Designing a minibinder for a LarC family nickel insertion protein

The target is a LarC family nickel insertion protein from Negativicoccus succinicivorans.

Target sequence: MERALYLDPVSGISGNMFVGVLLDLGVPQIWLINELQKLGLDDYELIFEKVNKRGITATYFNVDVKETTTHRHLPDILTILARADWSGSAKQRAVSIFWSLALAESRAHGIAPEDVHFHEVGAVDCIIDCASIALGLEYLDIDIVLTGPVATGSGTIRAAHGELSVPAPATQFLLQGFPTITGTPDYELTTPTGAAALATFAVPVEKRPSELVIDRVGYGAGTYDLAASNTLGGYYGQLLPVQRWQVPAPYIFGQNP

Starting binder sequence: MSEIVEEFIEENKDDFDNFPDFDLYEKFLEKLRKQAPGITDEDAHRQWRRVMRIAFIRNRRRR

Folding the sequences together gives this model.
């Protein structure tokens, strides 16, 4: 049996929402703060709140950035992560999210991955969100992440380079191979950071598998105040082994060799 | 492609104990483009993501 997390991004997913789920599932705030201090970054403050989104109590996580002039490229970020006093596994999780994000942005802007700037997603808040996802997955010892269909949003948003369609090009590249739904128009329901986390860790499924024996449920709050709840649900537990020969017999065409 | 990815991971297994870096990325692209010279950048980067995923799974199983 493997430890699994099923994510239900019917209202989308952002880095903040993912961290919120992990905190709501029991990643301790104090532990996370102490681990993040090992990055040697100090131009931010963390926000931890319990909020109610249309009847759902969820954890809101956010990074309040004090400085916006620091410019970091992918190699700089990988150097910061390499120096952190974390397990190799935690470092690999974090590095992989940044590789996914950088490769998508590289394609979106037509530049080499080493030249990708993280200005548009806020360098410090992007680093802290991705590191917190990696640390939270490591803390909960999660082997596999599963995701249902991903709400993207639609319409346009204003970005540093002008008006952009929703989902952003990087988000679209990251979600290749994932079932998507539109969700609420004129909102960026899934951000590049959220999509990068899914692209890095998640296996897409049509719905929560019955093989997942749920131990805990957690909710991460989004930033938008929507007519429906703006939360990401996380179902944490153990995934029973799926054997190729255990499909119900009436539906096993050609599977009984 | 699958054979190229598995070969690269085995050839560089001692370097994957911590995390993939730019040196490994560049080595992988050199190997991949030599053995599949018509590969697009998009497809090459897709294979790099597979390298990272397989290396991660392998390192967790060594724990």
């Amino acid at each position: 049996m493997e430890r699994a997390l099923y994510l239900d991004p019917v209202s989308g997913i952002s880095g903040n929402m993912f961290v919120g789920v992990l905190l709501d599932l029991g990643v301790p705030q104090i532990w996370l703060i102490n681990e993040l201090q090992k990055l040697g970054l100090d131009d931010y403050e963390l926000i931890f709140e319990k909020v109610n989104k249309r009847g759902i109590t969820a954890t809101y996580f956010n990074v309040d950035v004090k400085e916006t002039t620091t410019h970091r490229h992918l190699p700089d970020i990988l150097t910061i992560l390499a120096r952190a006093d974390w397990s190799g596994s935690a470092k690999q999780r974090a590095v992989s999210i940044f590789w996914s994000l950088a490769l998508a942005e590289s394609r979106a802007h037509g530049i080499a991955p080493e030249d990708v700037h993280f200005h548009e997603v806020g360098a410090v808040d992007c680093i802290i969100d991705c590191a917190s996802i990696a640390l939270g997955l490591e803390y909960l010892d999660i082997d596999i992440v599963l995701t249902g269909p991903v709400a993207t949003g639609s319409g346009t948003i204003r970005a540093a380079h002008g008006e952009l369609s929703v989902p952003a090009p990087a988000t679209q590249f990251l979600l290749q191979g994932f079932p998507t739904i539109t969700g609420t128009p004129d909102y960026e329901l899934t951000t590049p950071t959220g999509a990068a986390a899914l692209a890095t860790f998640a296996v897409p499924v049509e719905k929560r598998p019955s093989e997942l024996v749920i131990d805990r449920v957690g909710y991460g709050a989004g930033t938008y105040d929507l007519a429906a709840s703006n939360t990401l649900g996380g179902y944490y537990g153990q995934l029973l082994p799926v054997q190729r020969w255990q499909v119900p017999a009436p539906y096993i065409f050609g599977q009984n060799p | 492609m699958s054979e190229i990815v598995e070969e690269f991971i085995e050839e560089n297994k001692d370097d994957f104990d911590n995390f993939p870096d730019f040196d490994l990325y560049e080595k992988f692209l050199e190997k991949l483009r030599k053995q599949a010279p018509g590969i697009t950048d998009e497809d090459a980067h897709r294979q790099w993501r597979r390298v990272m995923r397989i290396a991660f799974i392998r390192n967790r199983r060594r724990r």

All structures and binding outcomes here are computed predictions, and none was measured in an assay.

Trial 1 makes the binder mutations Asp17Ser/Phe22Tyr/Arg49Gln/Phe56Val, and predicted binding is weaker than for the starting design. Originally, Phe22 in the binder's second helix rests against target Leu74, Pro75, Leu78, Trp99 and Glu114. In the third helix, Arg49 meets target Leu103, and Phe56 covers target Ser89, Gln92 and Arg93. Binder Asp17 only grazes the target. The variant cannot be placed reliably, so any cost from tyrosine's hydroxyl or valine's smaller size is conjecture.

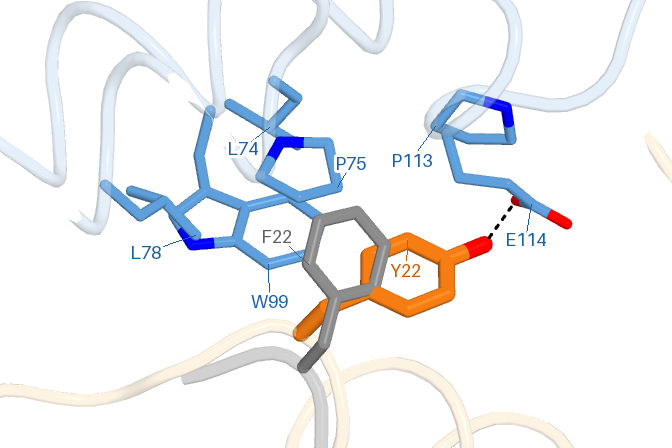
Phe22Tyr is shown near target Leu74, Pro75, Leu78 and Trp99, with the old side chain gray, the new one orange and target residues blue. These views use one predicted model apiece and draw its polar contacts as dashes; only those that persist from model to model count as bonds in the text.

Trial 2, Trp48Val/Phe56His, gives much weaker predicted binding. Binder Trp48, in the third helix, normally lies against target Trp99. Valine offers far less surface to that ring, and histidine makes position 56 more polar. Either could matter, but no dependable pose emerges.

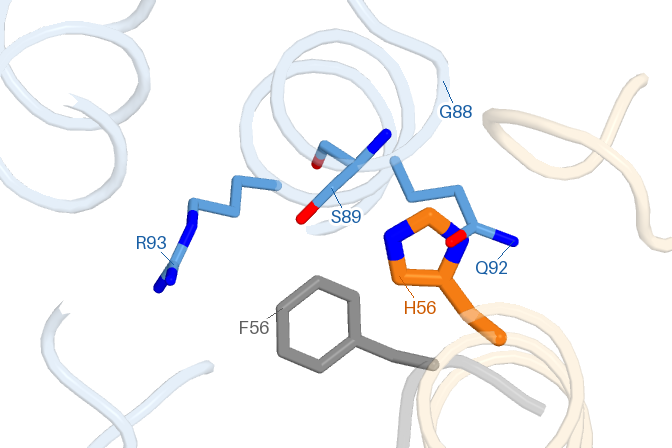
Phe56His is overlaid on the earlier pose beside target Ser89, Gln92 and Arg93.

With Glu42Trp/Phe56Asn in trial 3, predicted binding is weaker. Tryptophan cannot keep the salt bridge from binder Glu42 to target Arg107, and asparagine replaces a broad nonpolar ring with a small amide. The variant's contacts are uncertain, and the starting design remains the running best.

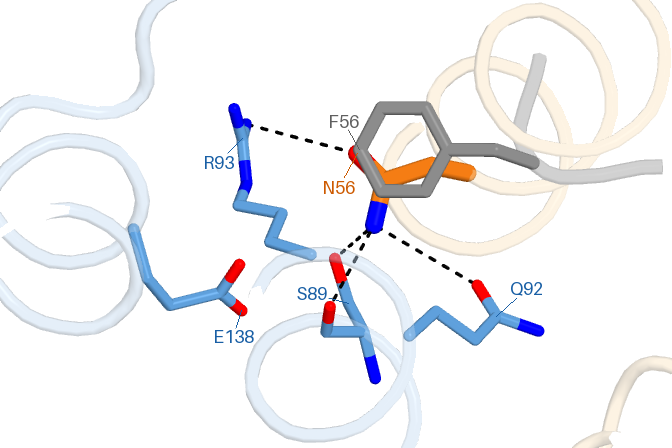
Phe56Asn appears with target Ser89, Gln92, Arg93 and Glu138.

Trial 4 introduces Phe19Arg/Pro20Asp, and predicted binding is far weaker. Both original residues sit in the loop before the binder's second helix and touch target Val95, with Phe19 also reaching target Ala82. Charged groups probably suit this nonpolar surface poorly, though there is no reliable pose to check.

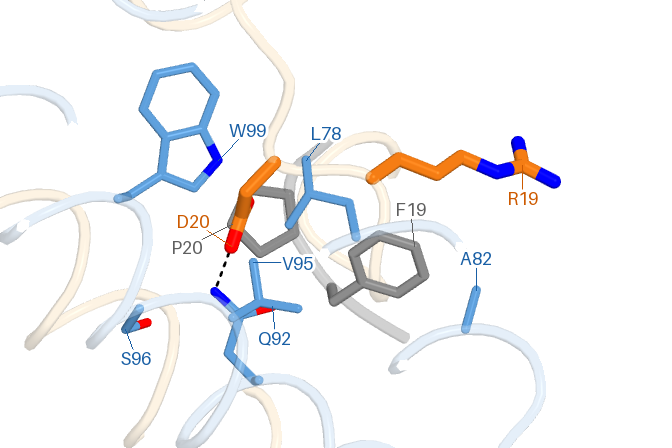
Phe19Arg and Pro20Asp are shown near target Leu78, Ala82, Val95 and Trp99.

In trial 5, Phe22Tyr/Arg49Tyr yields weaker predicted binding and an uncertain pose. Tyrosine at binder position 22 again brings a hydroxyl toward a largely nonpolar patch. That may be unfavorable, but so may a rigid ring replacing the flexible Arg49 beside target Leu103.

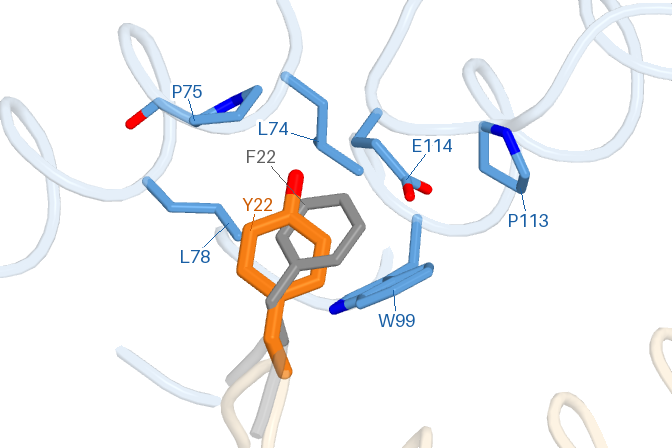
Phe22Tyr is drawn among target Leu74, Pro75, Trp99 and Glu114.

Predicted binding is much weaker in trial 6, with Pro20Asp/Tyr25Pro. Binder Tyr25 normally leans on target Trp99. Proline removes its ring and, lacking a backbone NH, may distort the second helix, while aspartate again brings charge toward target Val95. No convincing pose is found.

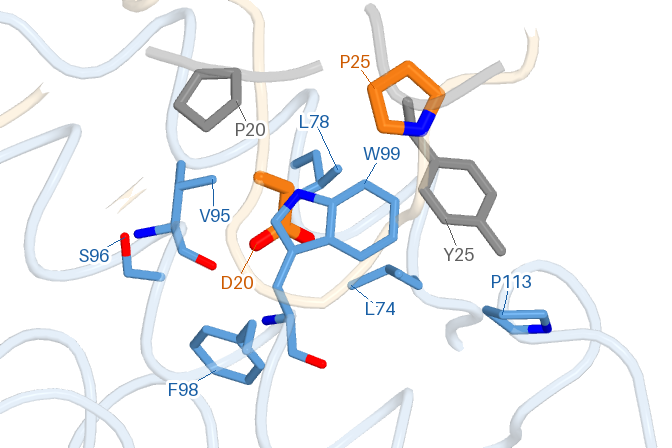
Pro20Asp and Tyr25Pro are overlaid on the earlier pose near target Val95 and Trp99.

Trial 7, Phe22His/Asn59Phe, also gives far weaker predicted binding. Histidine makes binder position 22 more polar. Near the end of the third helix, phenylalanine adds bulk and cannot form Asn59's hydrogen bond to target Gln92. Without a trustworthy pose, the effects cannot be separated.

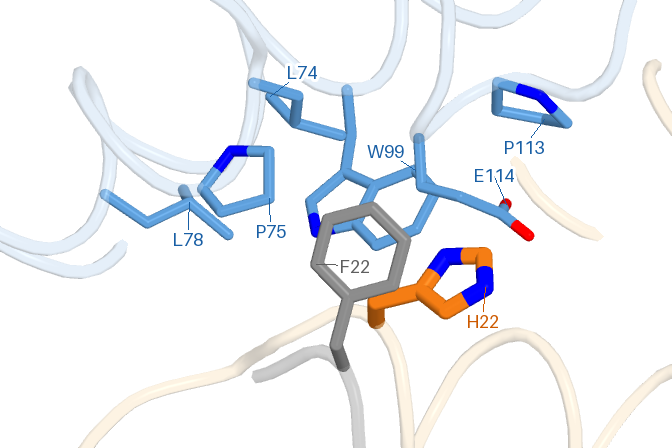
Phe22His is shown beside target Leu74, Pro75, Leu78 and Trp99.

Trial 8 makes Glu26His/His45Asp, and predicted binding is stronger. In the binder's second helix, Glu26 has no lasting target contact, whereas His26 hydrogen-bonds to target Glu114. In the third, Asp45 keeps histidine's contact with target Leu103 and adds a salt bridge to target Arg107, while binder Glu42 loses its own. Binder Tyr25 also gains contacts with target Leu103 and Pro113. Both new side chains complement charged partners, which plausibly explains the gain, and the pair is carried forward.

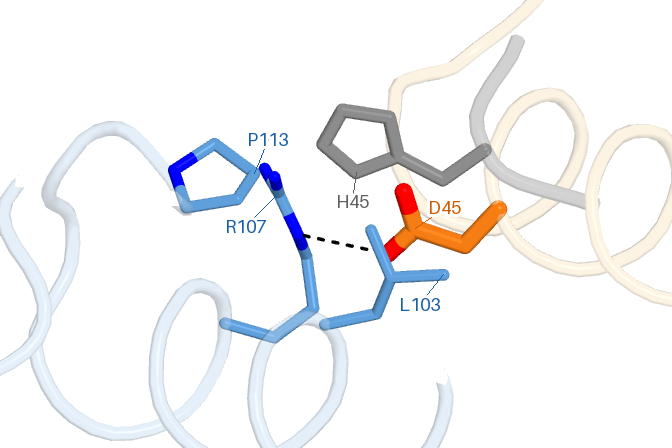
His45Asp appears with target Leu103, Arg107 and Pro113.

For Asp45Asn/Arg50Thr/Arg53Glu/Arg61Val in trial 9, predicted binding is weaker than for the new running best. Binder Asn45 still touches target Leu103 but makes no salt bridge to Arg107. Glu53 loses Arg53's hydrogen bonds to the backbone of target Thr200 and Ala202, as expected of a side chain that cannot donate them. Val61 trades a salt bridge within the binder for contact with target Asp143, and position 50 has no steady contact either way. The pose shifts, and the lost polar contacts are likely contributors to the decline.

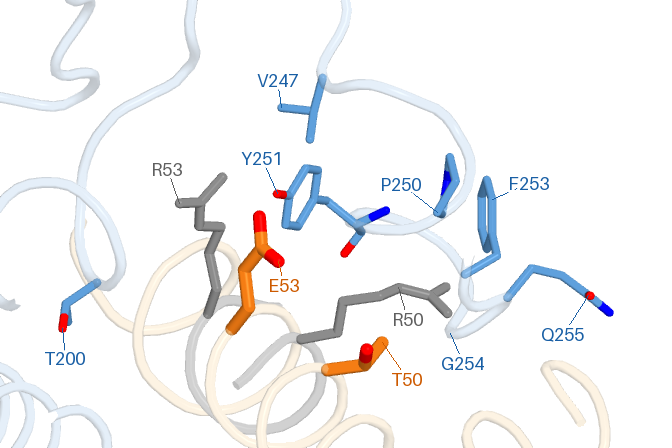
Arg53Glu and Arg50Thr are shown with target Thr200, Tyr251 and Phe253.

Trial 10, His26Leu/Asp45His, makes predicted binding far weaker. Binder Leu26 cannot hydrogen-bond to target Glu114, and His45 touches target Leu103 and Pro113 without bridging to Arg107. The pose moves, and binder Glu42 regains its salt bridge to that arginine, apparently without compensating. The result supports the His26 and Asp45 pair but does not rank its members.

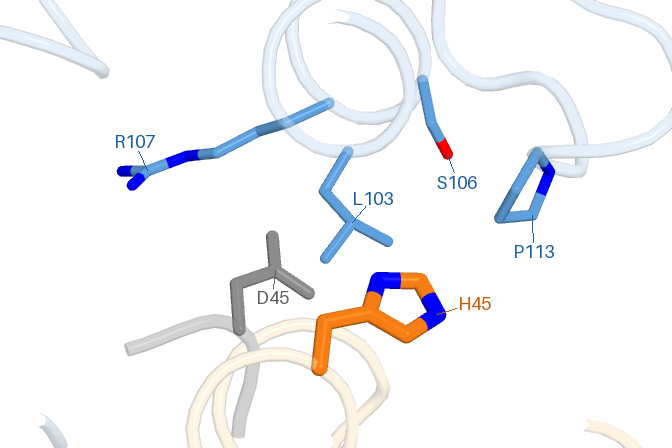
Asp45His is drawn beside target Leu103, Arg107 and Pro113.

Trial 11 combines Phe22Leu/Met52Leu/Phe56Leu/Arg58Glu, giving stronger predicted binding. Binder Leu22 retains target Pro75, Trp99 and Glu114 but gives up Leu74 and Pro113. Leu52, like methionine, lies against target Ser96 and Trp99, and Leu56 keeps target Ser89 and Arg93. Binder position 58 has no steady contact before or after, while Arg60 gains a salt bridge to target Glu138. The contacts do not clearly explain the gain, but they suggest that positions 22 and 56 need nonpolar bulk more than an aromatic ring. All four mutations are kept.

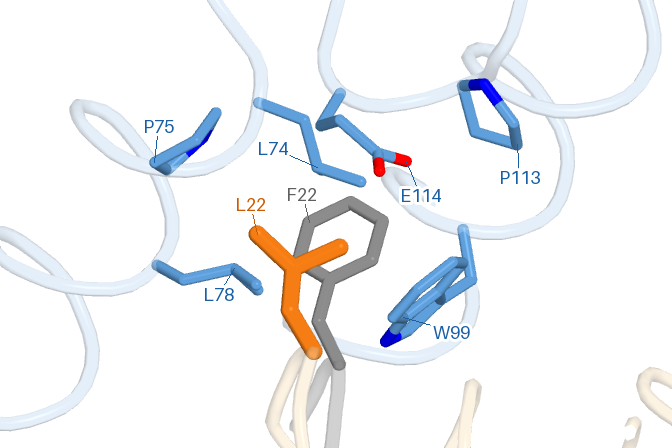
Phe22Leu is shown among target Leu74, Pro75, Trp99 and Glu114.

With Trp48Tyr/Arg53Val in trial 12, predicted binding is much weaker. Binder Tyr48 still meets target Trp99, but Val53 only brushes target Thr200, losing arginine's hydrogen bonds to the backbone there and at Ala199. Binder Asp41 and Asp45 also lose their salt bridges to target Arg107, although Glu42 gains one. Position 53 may need arginine's reach and hydrogen-bond donors, though the smaller ring at 48 could share the blame.

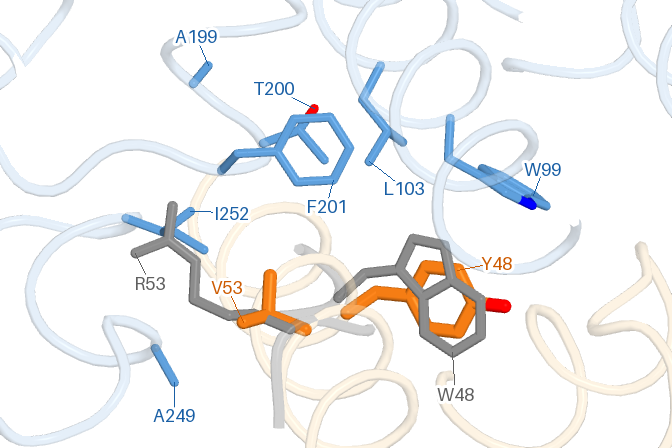
Arg53Val and Trp48Tyr appear with target Trp99, Leu103, Ala199 and Thr200.

Trial 13, Leu22Arg/Arg53Val, likewise gives far weaker predicted binding, this time with no reliable pose. Valine again removes the donors at binder position 53. Arginine at 22 could in principle pair with target Glu114, but it also brings charge toward target Pro75 and Trp99, where leucine is probably a better fit.

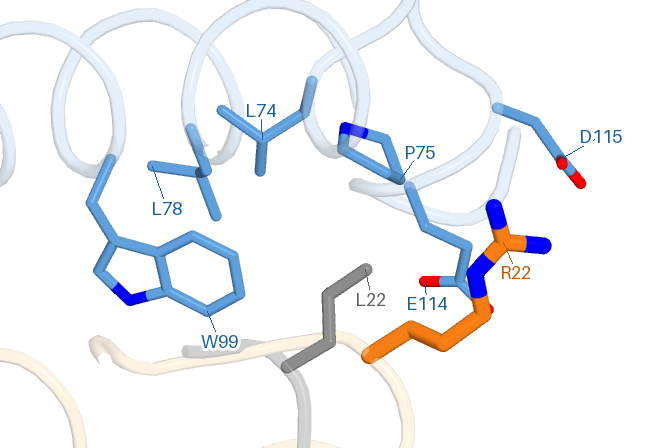
Leu22Arg is shown near target Pro75, Trp99, Glu114 and Asp115.

Predicted binding is stronger with Phe16Ile/Asn59Leu in trial 14. Binder loop position 16 only skims target Gln92 with either side chain. Leu59 exchanges asparagine's hydrogen bond to that glutamine for packing against it and target Ser89, and binder Pro20 gains contact with Gln92 too. Even polar residues have carbon surfaces to cover, and doing so may be worth more than an exposed hydrogen bond. Both mutations enter the running best, with the credit undivided.

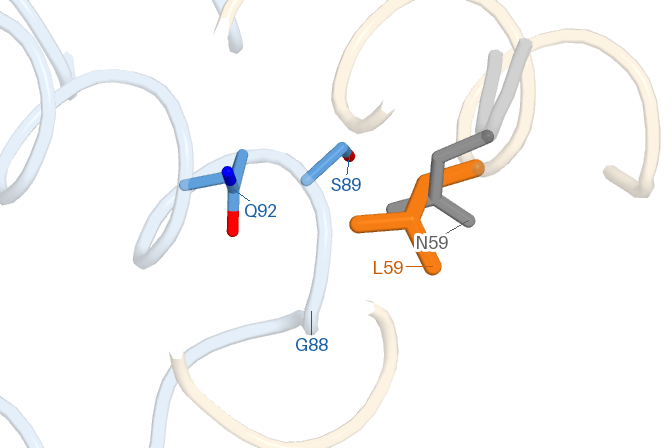
Asn59Leu is drawn beside target Gly88, Ser89 and Gln92.

Trial 15 makes Phe19Ile/Leu24Tyr, and predicted binding is stronger again. Binder Phe19 touches target Leu78, Leu81, Ala82 and Val95, yet Ile19 has no lasting contact. Neither does position 24 in the second helix, before or after, and binder Pro20 loses its contact with target Gln92. The contacts do not account for this gain, which might arise within the binder's own fold. The pair is carried forward.

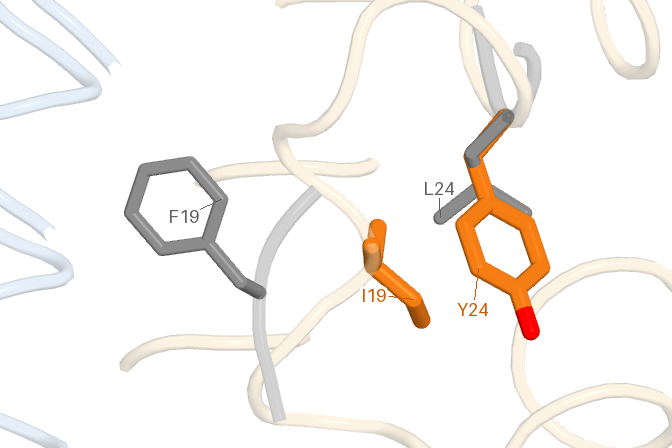
Phe19Ile and Leu24Tyr are shown with the old binder overlaid on the new pose, and no target residue is near enough to draw.

In trial 16, Asp41Asn/Glu42Asp leaves predicted binding about the same, so the running best stands. Binder Asn41 still lies against target Arg107 but loses the salt bridge, and position 42 remains at the fringe of the interface. The charge at 41 may be dispensable because binder Asp45 can also pair with that arginine.

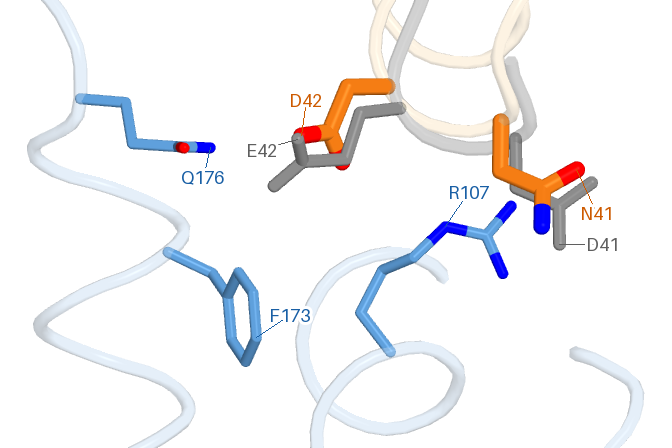
Asp41Asn and Glu42Asp appear with target Arg107, Phe173 and Gln176.

Trial 17, Leu22Ala/Arg63Pro, produces much weaker predicted binding and no dependable pose. Alanine is probably too short to replace binder Leu22 against target Pro75, Trp99 and Glu114. Proline cannot make the salt bridges from the binder's terminal Arg63 to target Glu138 and Asp141. Either loss could be responsible.

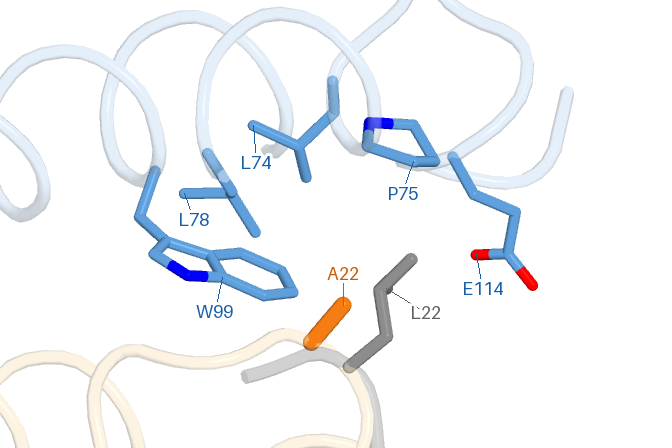
Leu22Ala is overlaid on the earlier pose near target Pro75, Trp99 and Glu114.

The best design overall comes from trial 15 and carries Phe16Ile/Phe19Ile/Phe22Leu/Leu24Tyr/Glu26His/His45Asp/Met52Leu/Phe56Leu/Arg58Glu/Asn59Leu. Its predicted binding is far stronger than that of the start, and its interface is modelled with confidence.

Final binder sequence: MSEIVEEFIEENKDDIDNIPDLDYYHKFLEKLRKQAPGITDEDADRQWRRVLRIALIELRRRR

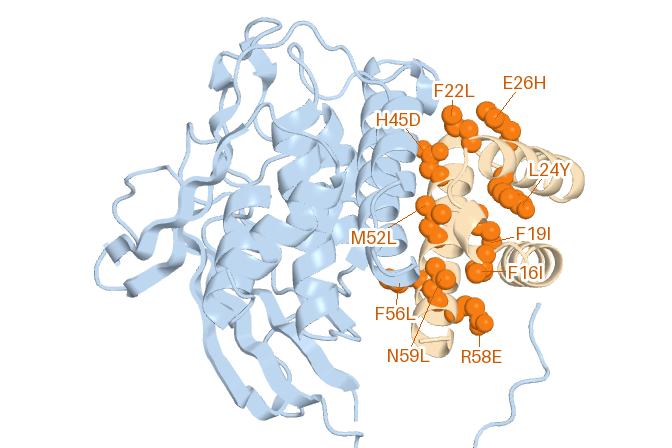
The final complex is shown with the target pale blue, the binder pale orange and the side chains that differ from the start as orange spheres.

The predictions favor a binder that surrounds target Trp99 with largely nonpolar side chains, here Leu22, Tyr25, Trp48 and Leu52, with Pro20 against target Val95. They also favor leucines at binder positions 56 and 59 to cover target Ser89, Gln92 and Arg93. Around this core, the preferred polar contacts run from binder His26 to target Glu114, from Asp45 to target Arg107, and from Arg53 to the backbone of target Thr200. Binder Arg60 and Arg63 complement the acidic patch of target Glu138, Asp141 and Asp143.

The predictions disfavor variants with polar, charged or very small residues at binder position 22, polar or short ones at 56, charges at 19 and 20, proline at 25, or the loss of Asp45 or Arg53. Because every trial changes several residues together, these preferences are inferences from combinations, and no single mutation's effect is established.